The starting design is an antibody Fv, a paired heavy-chain and light-chain variable domain, set against a helix-turn-helix transcriptional regulator from Bacillota. All structures and binding changes here come from a computational model that judges predicted interfaces, and none is measured.

Target: MKRLRLIKARKSRGWTQAQTADKLGITPSFYGMIEQGARNPRLPLALAMEALFGLPASELFPDLFFGNKPNVTLPSMGHDATDKHADALDATGTE

Starting design: VH: QVQLQESGGGLVNLGGSMTLSCVASGFTSSAPIMSWVRQTPEKTLELVAAIHVVVGLTYYPDTLKGRVTISRDNAKKTLYLQMSSLNFEDTALYYCARDLLNKPEKTYWGQGTTVTVSS VL: DIELTQSPPSLPVSLGDQVSISCRSSQSIDDSYGEIFVHWYLQKPGQSPKLVIYKISTRASGVPDRFSGSGSGTDFTLKISRVAAEDLGLYFCSQLDLFLQTFGSGTKLEIK

Modelled complex:
Amino acid sequence: MKRLRLIKARKSRGWTQAQTADKLGITPSFYGMIEQGARNPRLPLALAMEALFGLPASELFPDLFFGNKPNVTLPSMGHDATDKHADALDATGTE
Amino acid sequence: QVQLQESGGGLVNLGGSMTLSCVASGFTSSAPIMSWVRQTPEKTLELVAAIHVVVGLTYYPDTLKGRVTISRDNAKKTLYLQMSSLNFEDTALYYCARDLLNKPEKTYWGQGTTVTVSS
Amino acid sequence: DIELTQSPPSLPVSLGDQVSISCRSSQSIDDSYGEIFVHWYLQKPGQSPKLVIYKISTRASGVPDRFSGSGSGTDFTLKISRVAAEDLGLYFCSQLDLFLQTFGSGTKLEIK
Repeated sequence: MKRLRLIKARKSRGWTQAQTADKLGITPSFYGMIEQGARNPRLPLALAMEALFGLPASELFPDLFFGNKPNVTLPSMGHDATDKHADALDATGTE
Repeated sequence: QVQLQESGGGLVNLGGSMTLSCVASGFTSSAPIMSWVRQTPEKTLELVAAIHVVVGLTYYPDTLKGRVTISRDNAKKTLYLQMSSLNFEDTALYYCARDLLNKPEKTYWGQGTTVTVSS
Repeated sequence: DIELTQSPPSLPVSLGDQVSISCRSSQSIDDSYGEIFVHWYLQKPGQSPKLVIYKISTRASGVPDRFSGSGSGTDFTLKISRVAAEDLGLYFCSQLDLFLQTFGSGTKLEIK
């Protein structure tokens, strides 16, 4: 299932899939598969994508929230988060 | 021509603090991920801290949380590691690394800077 | 987090031997990022680690074809078909999950 909100977020910034993948540190083909719903981000990448787009995972990957809680493995993140988005990524709020 | 140059090592007292620096030069493309990796006297390699420099997201191992901070000064092209409450287990050779998940063959390591914790 | 356990910790050899180094992960490592980012490094005395094999089986530039890598799931192997003097040193496996990197415990390849 295509992740339309994710695609819109990228396009609203004027980025190609390749430019977005480069910002994230992954391949363009893998990024494209994430947009198509063919692959899922592990938690480190999901957090990076939330920070990059300023949107919560529930909006970027709504298909992961069907039925039950998303099955995303939490990495161990310290209290020493960055000044930008680390606290927002720990929150259940609307980033 | 590309380089990662670590500095700031040396002898530090038990319970003290340190700040390590890593200056990047000669790179023509950005790398979104930079890290500090240390090698203990027993030759074990351990990730100390990592940063996604595009989004500012940081990671620290559980054993180091609360006393380590990674940061970057983009204008100076310098990566920092600050550590406090140093103990003998922090004695190691500290490497700065620049890693590209999508191009792992272009991973770069510096030469390292040695930190020795003594009483 | 993923732990990597290497065996053996020390591997005494004669030049020309065929050897294998094992790396076992605490969790299955899949192609979460389109590839499986399991790598092998060689560290010679006084040097930083150098990439030998990346993405399980691809040789880094300048690495001779006597080096090969294989594996899947939790079990990964580096093989050297004819050990040469320049192959001696400390070998590490590693895995990378975006910015979460872990290293194996190390295997010292040394002369008997």

Residues are numbered sequentially along each chain, not by an antibody scheme. Heavy-chain CDR-H2 lies against target Lys23 and Leu24 and a helical patch of Leu47, Ala48, Ala51 and Leu52, while CDR-H3 meets the target loop from Gly25 to Thr27. Light-chain CDR-L1 reaches target Phe30, Arg39 and Arg42, and CDR-L3 gathers around target Pro44. Each step makes replacements in the template, the best design so far.

## Step 1: Heavy-chain 57

Heavy-chain Leu57 in CDR-H2 packs against target Leu47 and Ala48. Does Leu57Thr bring a gain, a loss or no change?

A large loss is predicted, and the template stays. The variant cannot be placed with confidence, so its contacts are unknown. Threonine is shorter and more polar, and probably covers this hydrophobic patch poorly.

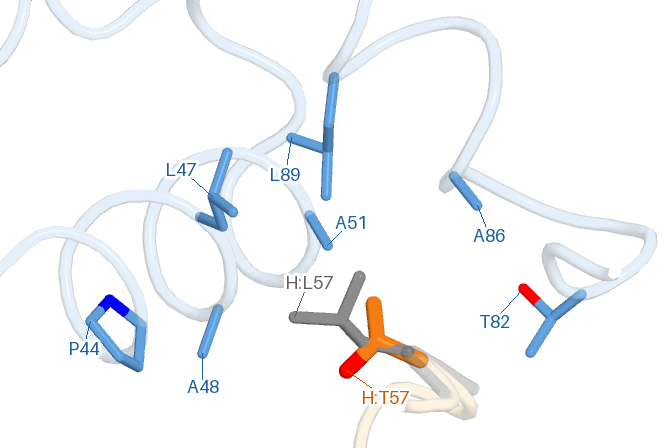
Heavy-chain Leu57Thr, laid onto the earlier pose near target Leu47 and Ala48, with the old side chain gray, the new one orange and target residues blue. Here and below, any dashes link polar atoms that lie close in one sampled model; some don't hold up in repeat predictions, and the text doesn't count them.

## Step 2: Heavy-chain 99 and light-chain 32

Heavy-chain Asp99 in CDR-H3 has no steady target contact, and light-chain Ser32 in CDR-L1 rests on target Arg42. Would a variant with heavy-chain Asp99Thr and light-chain Ser32Glu be preferred over the template?

Yes, it is predicted to bind better and becomes the template. Thr99 makes no steady contact either, and Glu32 only grazes target Arg39 and Asn40. The pose shifts: light-chain Ser28 and Ile36 pick up target Arg42, while light-chain Asp31 loses its salt bridge to target Arg39. Acidity may suit this arginine-rich surface, but neither replacement can be credited alone.

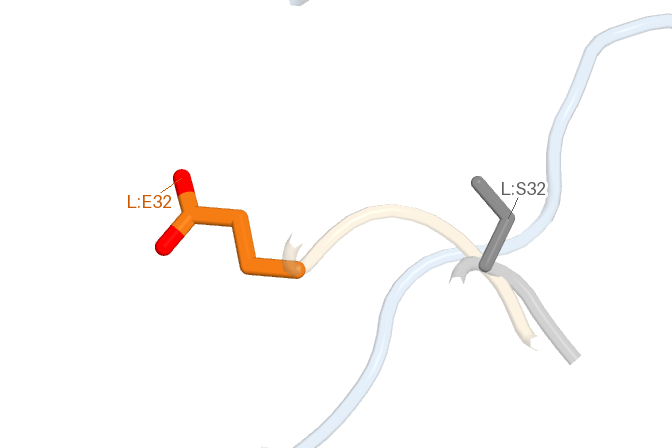
Light-chain Ser32Glu, with the old binder laid onto the new pose and no target residue close enough to draw.

## Step 3: Heavy-chain 32

Heavy-chain Pro32 in CDR-H1 sits against target Gly25. Does Pro32Gln improve binding, or is it a liability?

Neither: it is predicted to be about neutral and is set aside. Gln32 keeps the Gly25 contact and hydrogen-bonds to the backbone of target Asp22. The binder takes a different pose, however, which may offset the new bond.

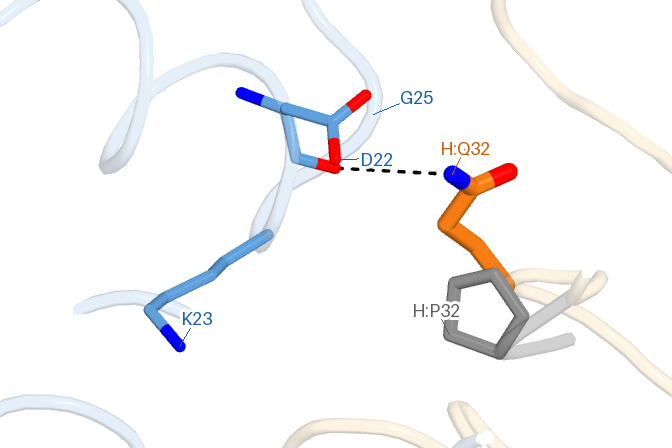
Heavy-chain Pro32Gln near target Asp22, Lys23 and Gly25, with the old binder laid onto the new pose.

## Step 4: Heavy-chain 32 and 101

Heavy-chain Pro32 contacts target Gly25, which heavy-chain Leu101 in CDR-H3 only brushes. Imagine a version differing only by Pro32Asp and Leu101Arg. How would its affinity compare?

Predicted affinity is lower, so the template stands. Arg101 forms a salt bridge with target Asp22, but Asp32 has no steady contact. In the shifted pose, heavy-chain His52 loses a hydrogen bond to the backbone of target Lys23. An aspartate near target Asp22 may be unwelcome, though the two replacements cannot be separated.

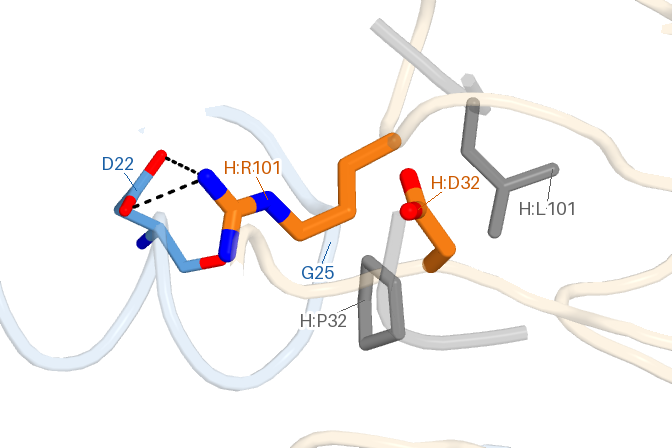
Heavy-chain Pro32Asp and Leu101Arg near target Asp22 and Gly25, with the old binder laid onto the new pose.

## Step 5: Heavy-chain 101

Heavy-chain Leu101 makes only glancing contact with target Gly25. Is Leu101Pro expected to increase affinity?

Yes, an increase is expected, and this is the new template. Pro101 hardly touches Gly25 either, but as the pose shifts, its neighbor Asn102 gains contact with that glycine and a hydrogen bond to the backbone of target Ile26. Proline restricts the backbone and may hold CDR-H3 in a shape that presents Asn102 well.

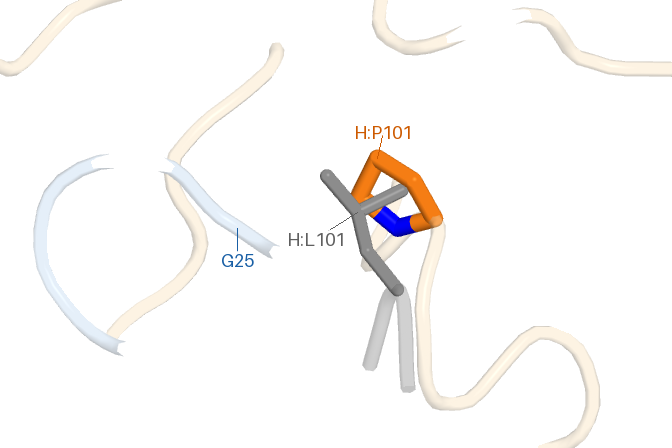
Heavy-chain Leu101Pro beside target Gly25.

## Step 6: Light-chain 97

Light-chain Asp97 in CDR-L3 lies against target Arg42 and Pro44 and forms a salt bridge with the arginine. Is Asp97Trp a gain, a loss or no change?

The model predicts a large loss, and Asp97 stays. Trp97 touches both residues and adds target Leu45, but the salt bridge is gone. The pose moves, and light-chain Gln27 loses its hydrogen bond to Arg42. Extra hydrophobic bulk seems a poor trade for a small acid beside this arginine.

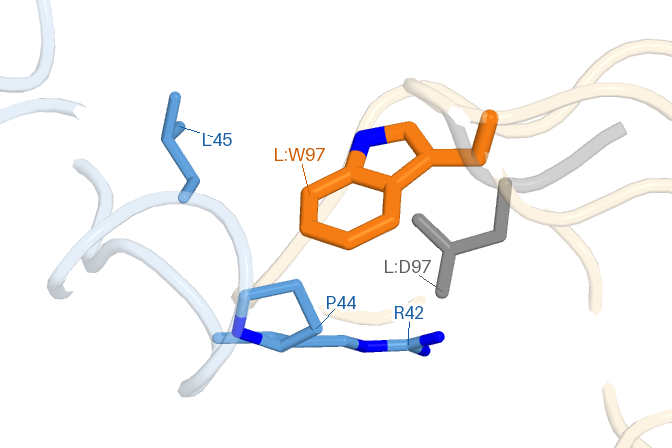
Light-chain Asp97Trp among target Arg42, Pro44 and Leu45.

## Step 7: Light-chain 35

Light-chain Glu35 in CDR-L1 leans on target Phe30. Would the Glu35Gly variant be preferred?

No; neither is predicted to bind better, so the template is kept. Gly35 has no steady contact, and the pose shifts. The glutamate's contact with the aromatic ring apparently contributes little.

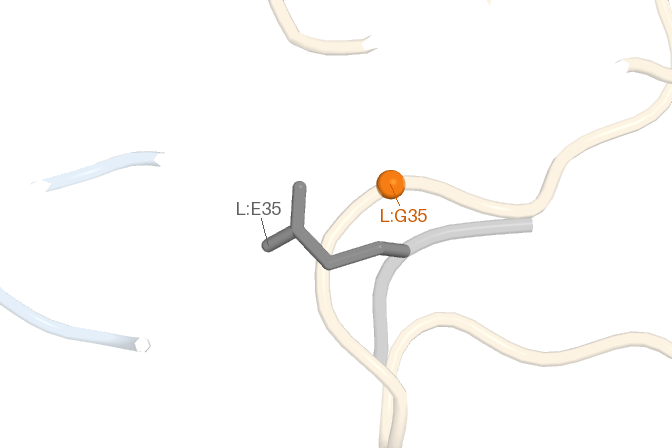
Light-chain Glu35Gly, with the old binder laid onto the new pose and no target residue near enough to show.

## Step 8: Heavy-chain 102

Heavy-chain Asn102 packs against target Gly25 and Ile26 and hydrogen-bonds to the Ile26 backbone. Does Asn102Gln help or hurt?

It is a serious liability in the prediction and is dropped. Gln102 reaches farther, touching target Ile26, Thr27 and Phe30 and bonding to Thr27 instead. The pose shifts, and light-chain Gln27, Glu35 and Ile36 lose contacts with target Arg42 and Phe30. One extra methylene probably puts the amide out of register with the target loop.

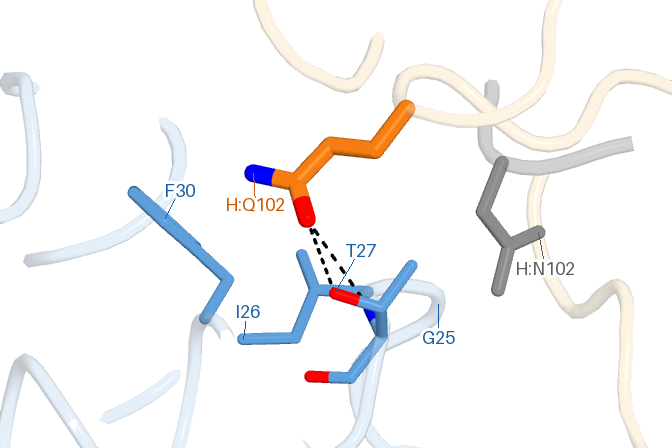
Heavy-chain Asn102Gln alongside target Gly25, Ile26, Thr27 and Phe30.

## Step 9: Heavy-chain 28

Heavy-chain Thr28 in CDR-H1 has no steady target contact. How would affinity compare with Thr28Ser as the only difference?

Computed affinity is roughly unchanged, and Thr28 remains. Ser28 also makes no steady contact, although the pose shifts. Removing a methyl group outside the interface plausibly matters little.

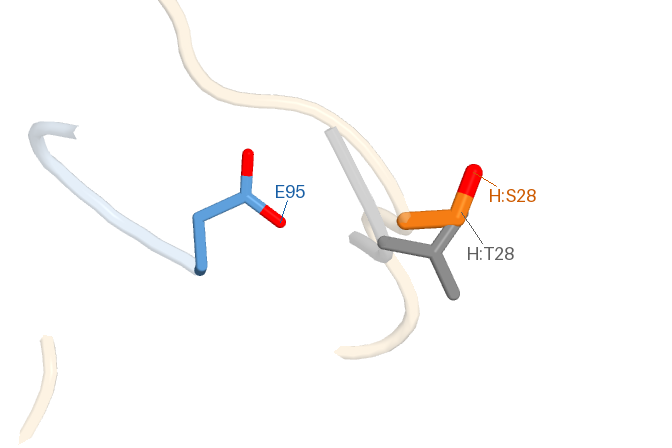
Heavy-chain Thr28Ser and target Glu95, with the old binder laid onto the new pose.

## Step 10: Heavy-chain 57

In this template, heavy-chain Leu57 rests against target Leu47. Is Leu57Pro expected to increase affinity?

No; a large decrease is expected, and leucine is kept. Pro57 touches target Ala51 instead, and the shifted pose costs light-chain contacts with target Phe30 and Arg42. Like threonine, proline lacks leucine's reach, which suggests that this site needs a longer hydrophobic side chain.

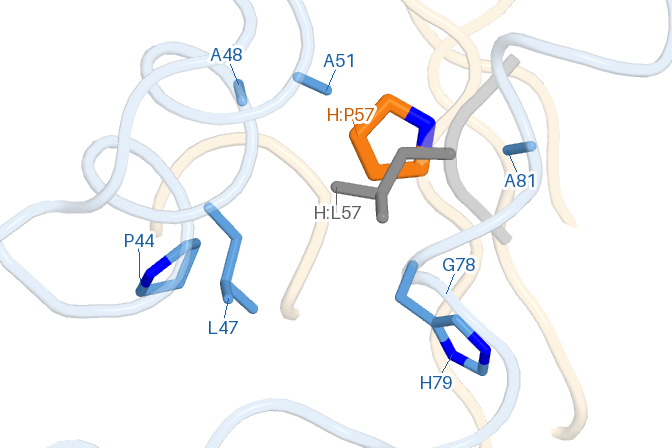
Heavy-chain Leu57Pro near target Leu47, Ala48 and Ala51.

## Step 11: Light-chain 32

Light-chain Glu32 just skims target Arg39. Does Glu32Tyr give a gain, a loss or no change?

It gives a large predicted loss and is not carried forward. Tyr32 settles against target Phe30, while light-chain Glu35 loses that ring and light-chain Gln27 and Ile36 lose target Arg42. The bulky tyrosine may displace CDR-L1, and it removes a negative charge near the target's arginines.

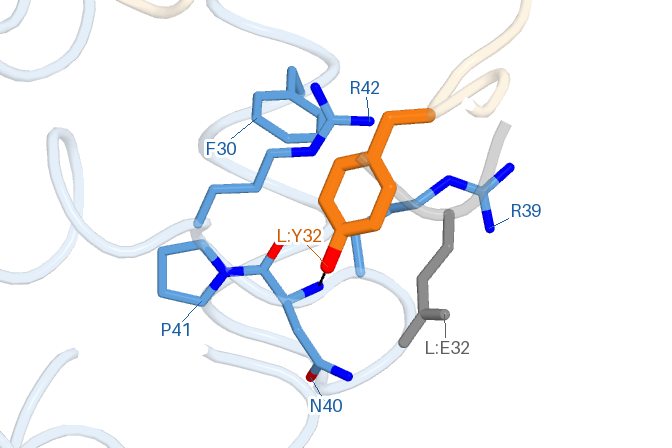
Light-chain Glu32Tyr near target Phe30, Arg39 and Arg42.

## Step 12: Heavy-chain 52

Heavy-chain His52 in CDR-H2 packs against target Leu24 and hydrogen-bonds to its backbone. Would the His52Asn variant be preferred?

No, the template is predicted to bind far better and stays. No reliable pose emerges for the variant, so the reason is uncertain. Asparagine can donate a hydrogen bond, but may lack the reach and packing surface of the histidine ring.

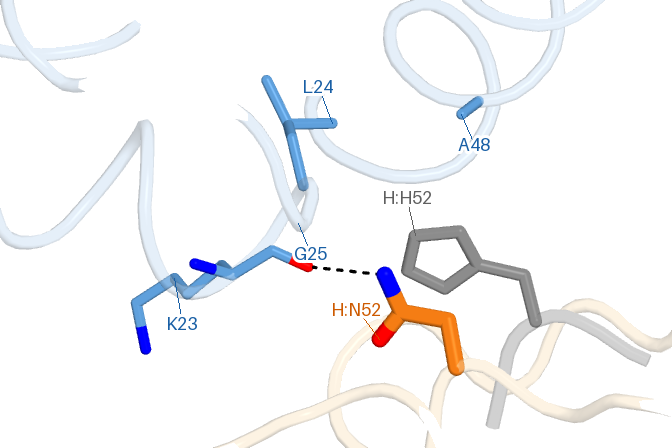
Heavy-chain His52Asn near target Lys23, Leu24 and Gly25.

## Step 13: Heavy-chain 32

Heavy-chain Pro32 still contacts target Gly25, in a template that now carries heavy-chain Pro101. Is Pro32Gln an improvement or a liability here?

It improves predicted binding and becomes the template. As in step 3, Gln32 touches Gly25 and hydrogen-bonds to the backbone of target Asp22, but this time the pose holds. Heavy-chain Val55 also gains target Ala48, and light-chain Tyr33 gains target Met33. Pro101 is the only sequence difference from step 3, so it may let the bond form without rearrangement.

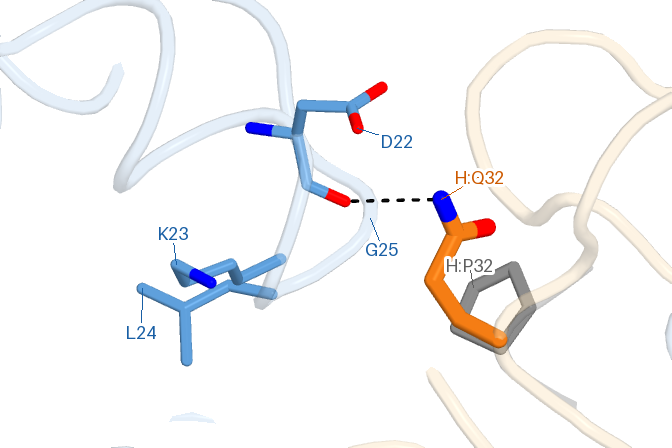
Heavy-chain Pro32Gln beside target Asp22, Lys23, Leu24 and Gly25.

## Step 14: Light-chain 33

Light-chain Tyr33 in CDR-L1 lies against target Met33 and Arg39. How would the affinity of a Tyr33Ile version compare?

Modelled affinity is much lower, and tyrosine is retained. Ile33 keeps Met33 but loses Arg39, and the pose shifts. Light-chain Asp97 regains a salt bridge to target Arg42, evidently without making up the loss. A broad aromatic ring probably spans the methionine and arginine better than a short branched chain can.

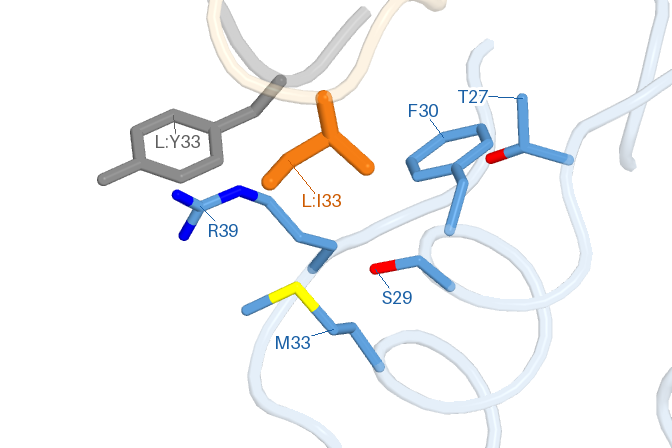
Light-chain Tyr33Ile near target Phe30, Met33 and Arg39.

## Step 15: Light-chain 27

Light-chain Gln27 in CDR-L1 has no steady target contact in this template. Is Gln27Asp expected to increase affinity?

No; essentially no change is expected, and the template stands. Asp27 does form a salt bridge with target Arg42. The cost of stripping water from both charges may cancel the benefit.

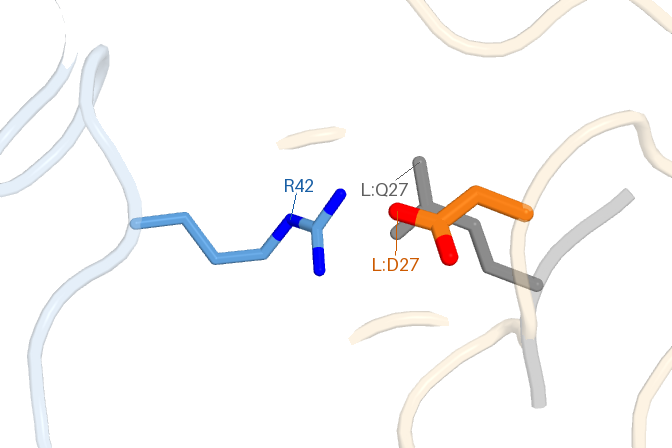
Light-chain Gln27Asp beside target Arg42.

## The resulting design

The best design is the template from step 13, carrying heavy-chain Pro32Gln, Asp99Thr and Leu101Pro and light-chain Ser32Glu. It is predicted to bind far better than the starting design, and its interface is modelled with confidence.

Final design: VH: QVQLQESGGGLVNLGGSMTLSCVASGFTSSAQIMSWVRQTPEKTLELVAAIHVVVGLTYYPDTLKGRVTISRDNAKKTLYLQMSSLNFEDTALYYCARTLPNKPEKTYWGQGTTVTVSS VL: DIELTQSPPSLPVSLGDQVSISCRSSQSIDDEYGEIFVHWYLQKPGQSPKLVIYKISTRASGVPDRFSGSGSGTDFTLKISRVAAEDLGLYFCSQLDLFLQTFGSGTKLEIK

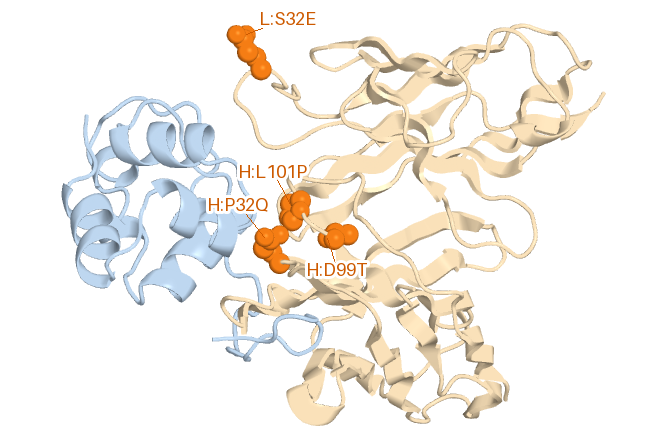
The whole final complex, with the target pale blue, the binder pale orange and side chains that differ from the start as orange spheres.

## What this target wants

Along the target stretch from Asp22 to Ile26, the predictions favor side chains of the right length to hydrogen-bond to the backbone: heavy-chain His52, Asn102 and Gln32, the last when paired with Pro101. Over the target's Leu47 to Leu52 patch they favor hydrophobic cover from heavy-chain Leu57, with Val55 alongside, though that valine is untested.

In the light chain, they favor aromatic Tyr33 across target Met33 and Arg39, and small acidic residues over large aromatics at positions 32 and 97, near the target's arginines. Light-chain Leu98, Phe99 and Leu100 surround target Pro44 but are also untested. Light-chain positions 27 and 35 and heavy-chain position 28 tolerate the replacements tried.

The predictions argue against shortening heavy-chain 52 or 57, lengthening heavy-chain 102 and removing the ring at light-chain 33. They also warn against judging a replacement by its own new contacts, since an added salt bridge or hydrogen bond often brings no gain, particularly when the rest of the interface moves.